Designing a minibinder for a Labilibaculum sensor of ECF-type sigma factor

The target is the sensor of ECF-type sigma factor from Labilibaculum, or possibly one domain of it: MKQILIILTLVIAFSHSSTAQERGHGMHDHMSEKFAAQKISFITQKLELTPDEAQVFWPLYNELEKKKSENREQAKILFRKLRSSSEGLSDKELGVLSDELIEIKLQDANLQKEYHLKFKKVLSAKKILTLYHTEKQFQSMLLKQIKERGRHQHDEQE

The starting design is a 64-residue minibinder: MSELFKEIKKYLSPDVVDFFMYLYFVKGVSEEEIKELFELYIKNPEEGDSELLELLVFLATNYE

In silico complex, binder last:
């Protein structure tokens, strides 16, 4: 239930709000790179990664993120099927889709377990637990940012 | 399908709806949280869909 305000920066987005010069925002890759860079910096700092640790850790972490992205794209196909049926799906079709949904959640959990075992070969247990805590912190910061942006707009309207 | 998602479908592009469904069904974000995010998204049309959409997409990829 905690939609937590994260205030960070739309300062970056507001620097780019001279982005009056933007042109259509089909450049998701560019904005995603900025947020990914923030995440990398935050994790590196919080874990106090040595250069040797970083050289082995980041390829593993990036590989995990790519596989999680592939799982997310698979889930979008499922949701497209659910969304696009204007007359509703039969109970049999819904049963199939419900099975697929559970398999996607299981795949995500198994992926995390696989990479947890790989992280144990690179990082101390303390740094691994710090990583998972840090990921929750970053998520909380993003949620706060989204909510603060909405509150700021609401308050300025009069 | 819940009444919230039927309402969301009326206002938001398919890609945004799919990200809300991903947050709800896969990441376990509560219906109350989804409603709050939906309200913020609708209340900020001047921001441009793509900036808020990018934050939602990044949240979906990083929500644990």
């Amino acid at each position: 239930m905690k939609q937590i305000l994260i205030i960070l920066t739309l300062v970056i987005a507001f620097s780019h709000s001279s982005t009056a010069q933007e042109r259509g925002h089909g450049m998701h890759d560019h904005m995603s790179e900025k947020f990914a860079a923030q995440k990398i910096s935050f994790i590196t700092q919080k874990l106090e990664l040595t250069p040797d640790e970083a050289q082995v850790f980041w390829p593993l972490y990036n590989e995990l993120e790519k596989k999680k992205s592939e799982n997310r794209e698979q889930a979008k196909i499922l949701f497209r099927k659910l969304r696009s049926s204007s007359e509703g799906l039969s109970d049999k079709e819904l049963g199939v889709l419900s099975d697929e949904l559970i398999e996607i959640k299981l795949q995500d959990a198994n992926l995390q377990k696989e990479y947890h075992l790989k992280f144990k070969k690179v990082l101390s247990a303390k740094k691994i637990l710090t990583l998972y805590h840090t990921e929750k912190q970053f998520q909380s910061m993003l949620l706060k940012q989204i909510k603060e942006r909405g509150r700021h707009q609401h308050d300025e309207q009069e | 399908m819940s009444e919230l998602f039927k309402e969301i479908k009326k206002y938001l592009s398919p890609d945004v709806v799919d990200f809300f469904m991903y947050l709800y069904f896969v990441k376990g974000v509560s219906e109350e949280e989804i409603k709050e995010l939906f309200e913020l998204y609708i209340k900020n049309p001047e921001e441009g869909d793509s900036e808020l959409l990018e934050l939602l997409v990044f949240l979906a990829t990083n929500y644990e």

All structures and binding effects described here are computed, and none has been measured.

1. Should the binder carry L59I/E64V, its affinity is predicted to hold steady, so the starting design remains the parent, the best design so far. In helix 4, I59 keeps leucine's contacts with target L143 and I146 and adds L142. At the C-terminus, V64 gives up glutamate's salt bridge to target K68 and backbone hydrogen bonds to K136 and Q139, and only grazes the surface. Gains and losses may cancel.

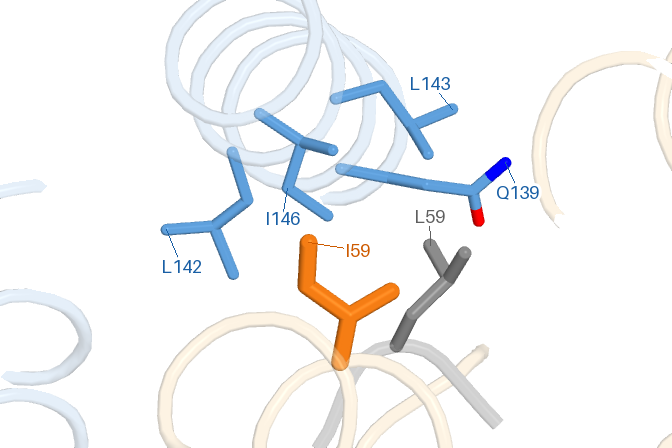
L59I beside target Q139, L142, L143 and I146, with the old side chain gray, the new one orange and target residues blue. These views use one predicted model apiece and draw its polar contacts as dashes; the text counts only contacts that most of the models share.

2. D18G/E54V is likely, relative to the parent, detrimental to binding, and is dropped. In the parent, D18 in helix 2 forms a salt bridge with target R83, and E54 in helix 4 lies against target H28 and M31. The variant cannot be placed reliably on the target. Either lost side chain could matter, as could glycine's tendency to loosen a helix.

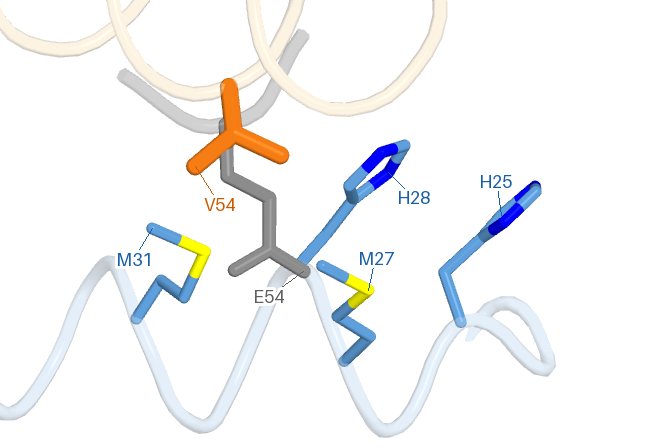
E54V near target H25, M27, H28 and M31.

3. Carrying E47N/S50Q, the modelled complex appears as stable as the parent's, and the parent stays. Loop position 47 makes no lasting target contact with either side chain. In helix 4, Q50 just reaches target M27, where serine had no consistent partner. Both polar swaps seem too peripheral to count.

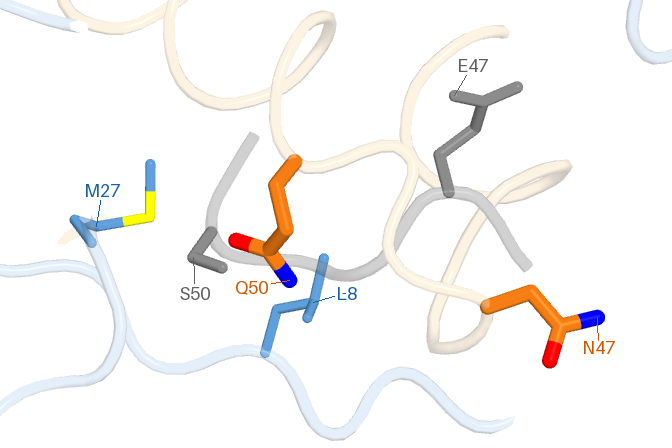
S50Q and E47N with target L8 and M27, the old binder superimposed on the new pose.

4. In terms of predicted binding, E33R/N44D is neither a gain nor a loss, and is set aside. In helix 3, E33 has no regular partner, whereas R33 brings a positive charge near target K147. D44 only brushes target Q153, on which asparagine rests. Neither change looks favorable, but this part of the interface appears forgiving.

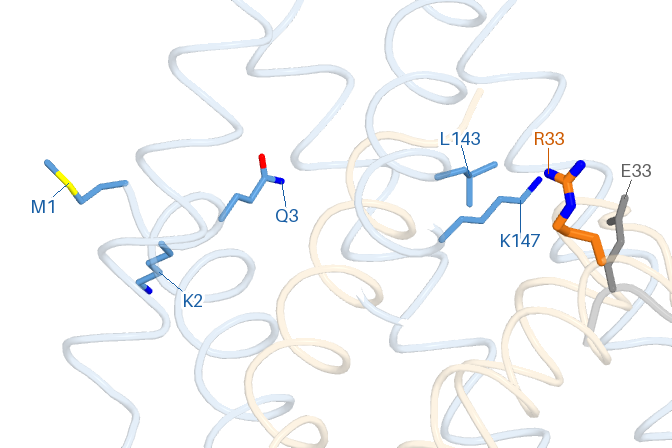
E33R with target residues including L143 and K147.

5. Should the binder carry F25Y, its affinity is expected to rise, and this variant becomes the parent. Tyrosine in helix 2 preserves phenylalanine's packing against target F79 and L101, and no partner is evident for its hydroxyl. The new contacts lie elsewhere: binder Y22 and T61 form hydrogen bonds to target D108 and R72, respectively, and binder L59 reaches L142. The benefit may therefore come from a subtle reseating of the binder.

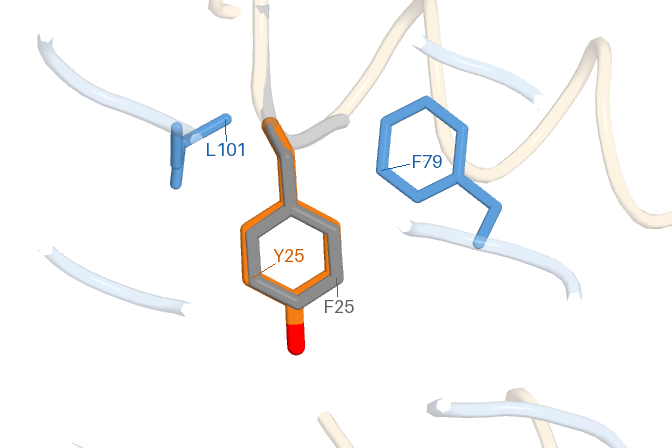
F25Y beside target F79 and L101.

6. E47M is likely to weaken binding, and is discarded. The loop glutamate has no stable contact, and methionine merely skims target I146 and R149. Meanwhile, binder E36 loses a salt bridge to target R151, and binder L37 and L55 come away from L143 and F35. Since asparagine was tolerated here in variant 3, the trouble may be a hydrophobic side chain disturbing the fit, more than the loss of charge.

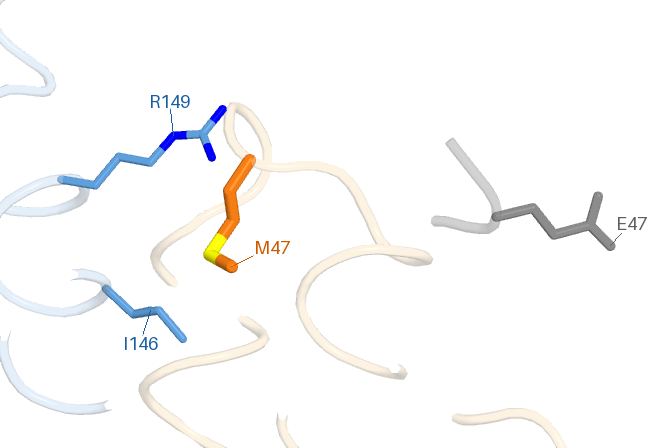
E47M near target I146 and R149, the old binder overlaid on the new pose.

7. Carrying D18Q, the computed complex appears less stable, so the parent is kept. Glutamine lies against target K76 and F79 but cannot reproduce aspartate's salt bridge to R83. This lone swap suggests that, on such a basic stretch of the target, extra packing does not repay the loss of a negative charge.

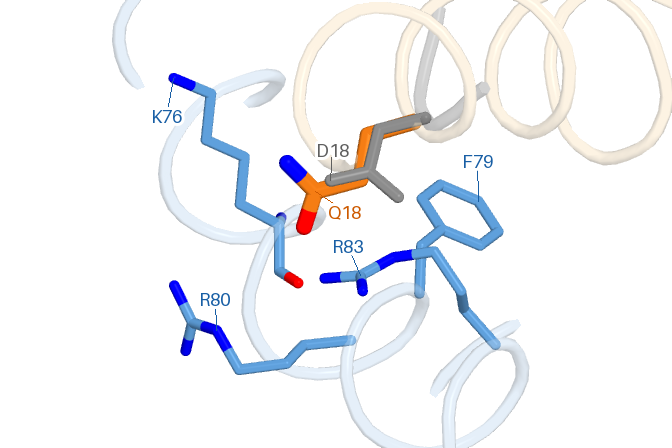
D18Q among target K76, F79, R80 and R83.

8. In terms of predicted binding, D18E/E64V is an improvement, and both swaps are carried forward. Glutamate at 18 keeps the charge and reaches farther, forming salt bridges with target R80 and R83 while packing against F79. In the current parent, E64 sits near the like-charged target E135. Valine removes that side-chain repulsion, nestles against E135 and K136, and retains a backbone hydrogen bond to Q139. Both changes make chemical sense, and their shares cannot be separated.

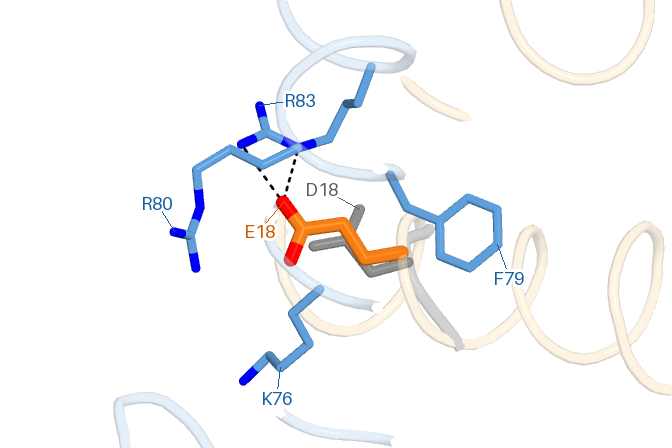
D18E among target K76, F79, R80 and R83.

9. Should the binder carry V17T/L55A, its modelled affinity stays about level, and the parent is unchanged. In helix 2, threonine is shaped much like valine and still rests on target R83. In helix 4, alanine still meets target F35 and I146, suggesting that position 55 does not need leucine's full bulk.

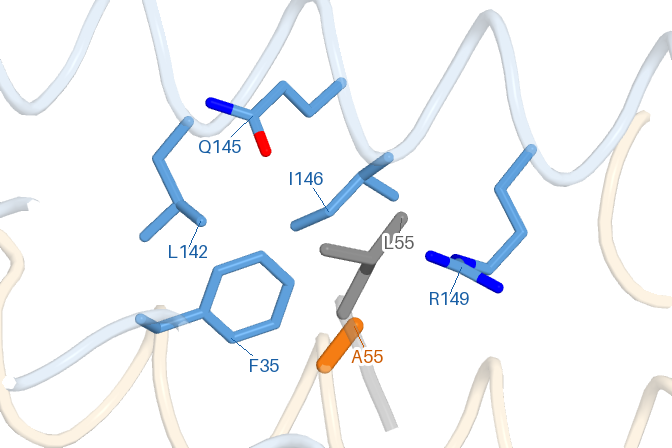
L55A near target F35, L142, Q145, I146 and R149.

10. E47N/L52A is likely detrimental to binding, and is not adopted. Position 47 remains without a steady partner, while shortening L52 in helix 4 removes a light contact with target I146. So small a loss hardly explains the outcome. The leucine might also support the binder's own fold.

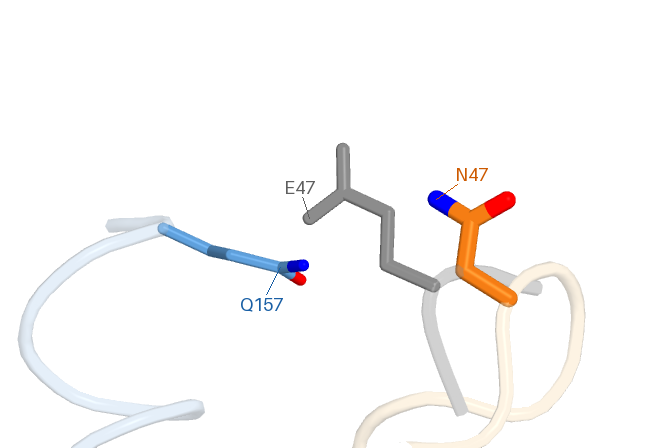
E47N with target Q157.

11. Carrying E18H/F58R, the modelled complex appears far less stable, and the variant is rejected. No dependable pose emerges. Histidine removes the acid that pairs with target R80 and R83. Arginine puts a charge in helix 4 where phenylalanine fits among the nonpolar target residues F35, A36, F138 and L142. Either swap could be damaging, and together they alter separate patches of the interface.

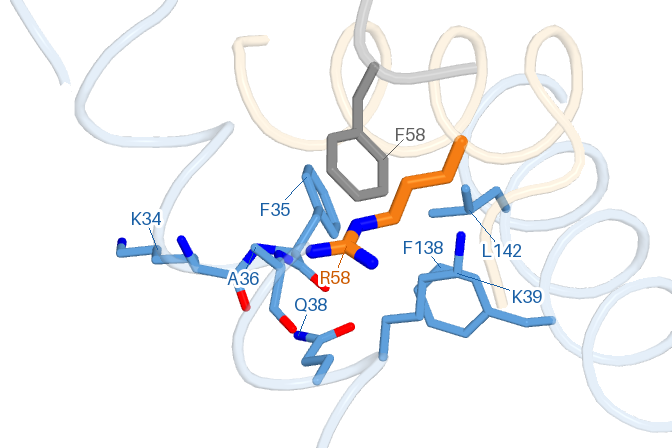
F58R near target F35, A36, K39, F138 and L142, with the variant superimposed on the earlier design's pose.

12. In terms of computed binding, Y63W makes no real difference, and tyrosine stays. In the C-terminal tail, the larger ring keeps the contact with target Q139 and extends to L143. Additional contact at this end of the chain apparently adds little.

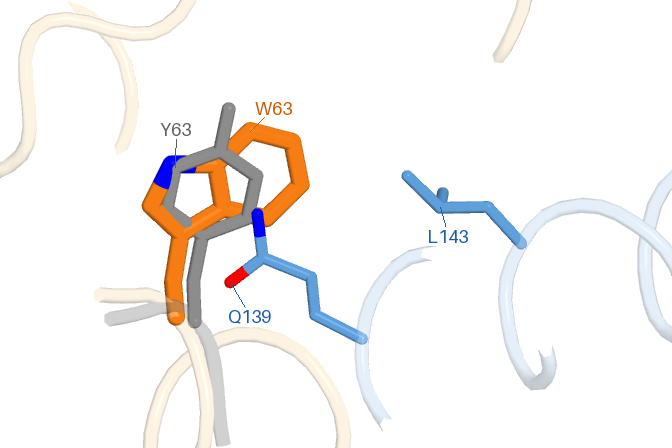
Y63W beside target Q139 and L143.

13. Should the binder carry E47N alone, its affinity is predicted to hold steady, so the parent stands. Neither loop side chain engages the target consistently. Because variant 10 has the same parent, this result points to L52A as the likely source of that earlier loss.

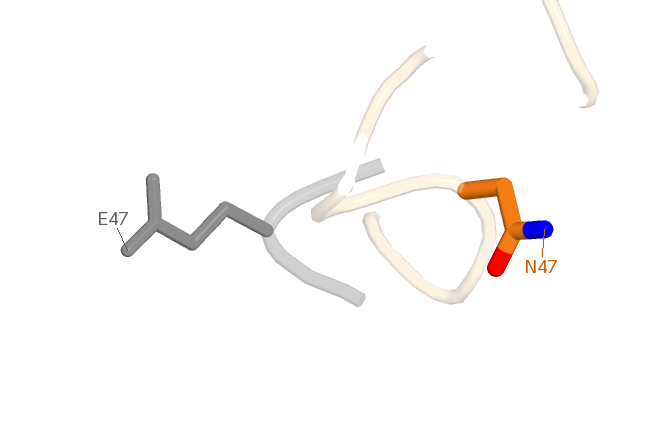
E47N with the old binder overlaid on the new pose and no target residue near enough to draw.

14. T61E is likely neutral for binding, and is not retained. Threonine, late in helix 4, now only grazes target E65 and R72, whereas glutamate forms a salt bridge with R72. The cost of taking water from the charged groups may offset their attraction.

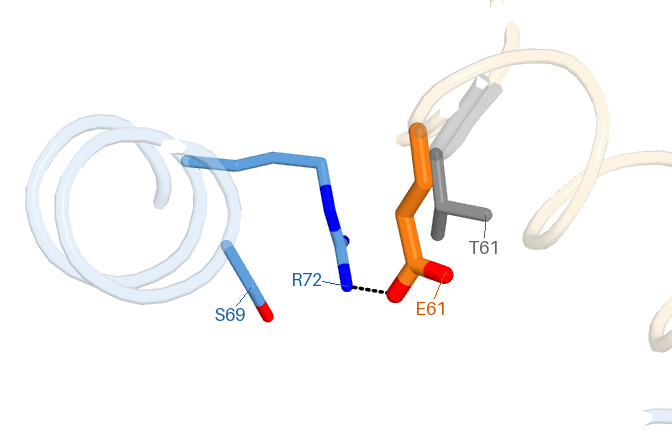
T61E near target S69 and R72.

15. Carrying M21E/L55F, the predicted complex appears less stable, and the parent is kept. In helix 2, M21 lies against target F79, L82 and R83. Glutamate keeps F79 and forms a salt bridge with R83, but loses L82. F55 adds target L142 and L143 to leucine's contacts, yet the binder shifts, breaking the salt bridge from its D15 to target K76 and the contacts of its K9 and V17 with R83. Crowding at 55 or a charge on a hydrophobic patch at 21 could be responsible.

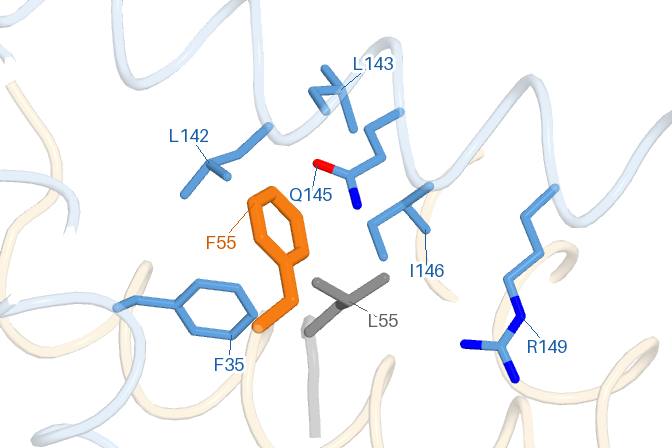
L55F among target F35, L142, L143, Q145, I146 and R149.

16. In terms of predicted binding, K9E/F19L is a step forward, and becomes the parent. In helix 1, E9 trades lysine's hydrogen bond to the backbone of target R83 for packing against that residue. No salt bridge appears, though an acid may suit the basic surroundings. In helix 2, L19 meets target R72, whereas phenylalanine has no lasting contact. Elsewhere, binder K27 pairs with target D108, and binder N44 and D49 settle against Q153, while several other packing contacts lapse. Neither swap can be credited alone.

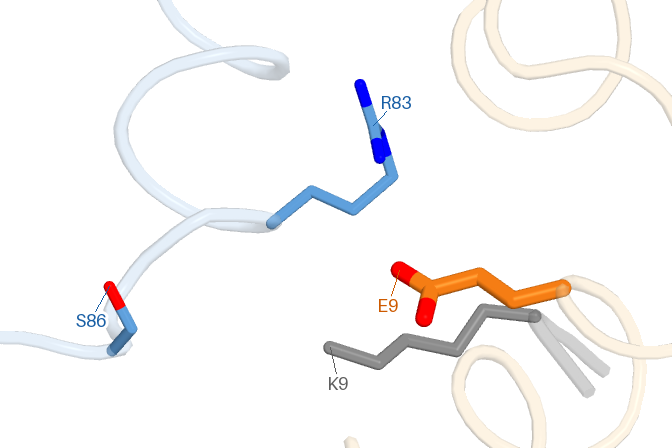
K9E near target R83 and S86.

The best design overall carries K9E/D18E/F19L/F25Y/E64V and is predicted to bind much better than the starting design, with a confidently modelled interface: MSELFKEIEKYLSPDVVELFMYLYYVKGVSEEEIKELFELYIKNPEEGDSELLELLVFLATNYV

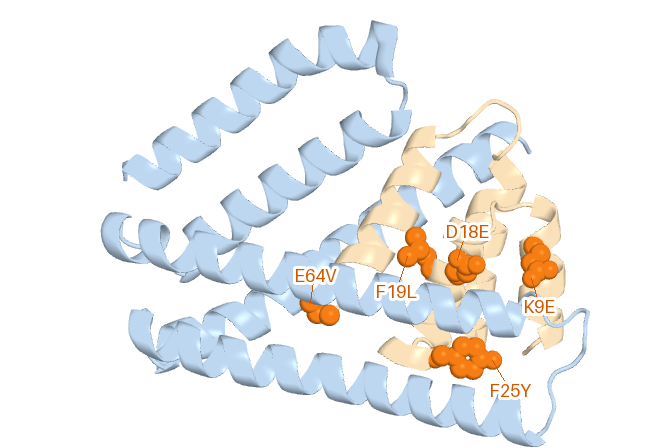
The whole final complex, with the target pale blue, the binder pale orange and side chains that differ from the start as orange spheres.

The predictions favor a binder that covers the target's hydrophobic patches and matches the charges around them. In helix 2, binder M21, Y22, Y25 and V26 gather around target F79, with tyrosine preferred to phenylalanine at 25. Position 18 calls for an acid, and the retained glutamate spans target R80 and R83. In helix 4, binder F58 sits among target F35, A36, F138 and L142, while L52, L55, L56 and L59 surround I146. Nonpolar side chains suit this face, with leucine apparently worth keeping at 52 and alanine tolerated at 55. Binder D15, E36, D49 and E51 add salt bridges to basic target residues, and K27 pairs with target D108. E9, L19 and V64 belong to favorable pairs of swaps, though their individual value is unresolved.

The models argue against removing the charge at 18 or placing methionine at 47, which seems best left polar. Less certainly, because these swaps come in pairs, they disfavor a charge at 21 or 58 and a bulky ring at 55. An added contact or salt bridge, as at 63 or 61, does not by itself improve predicted binding.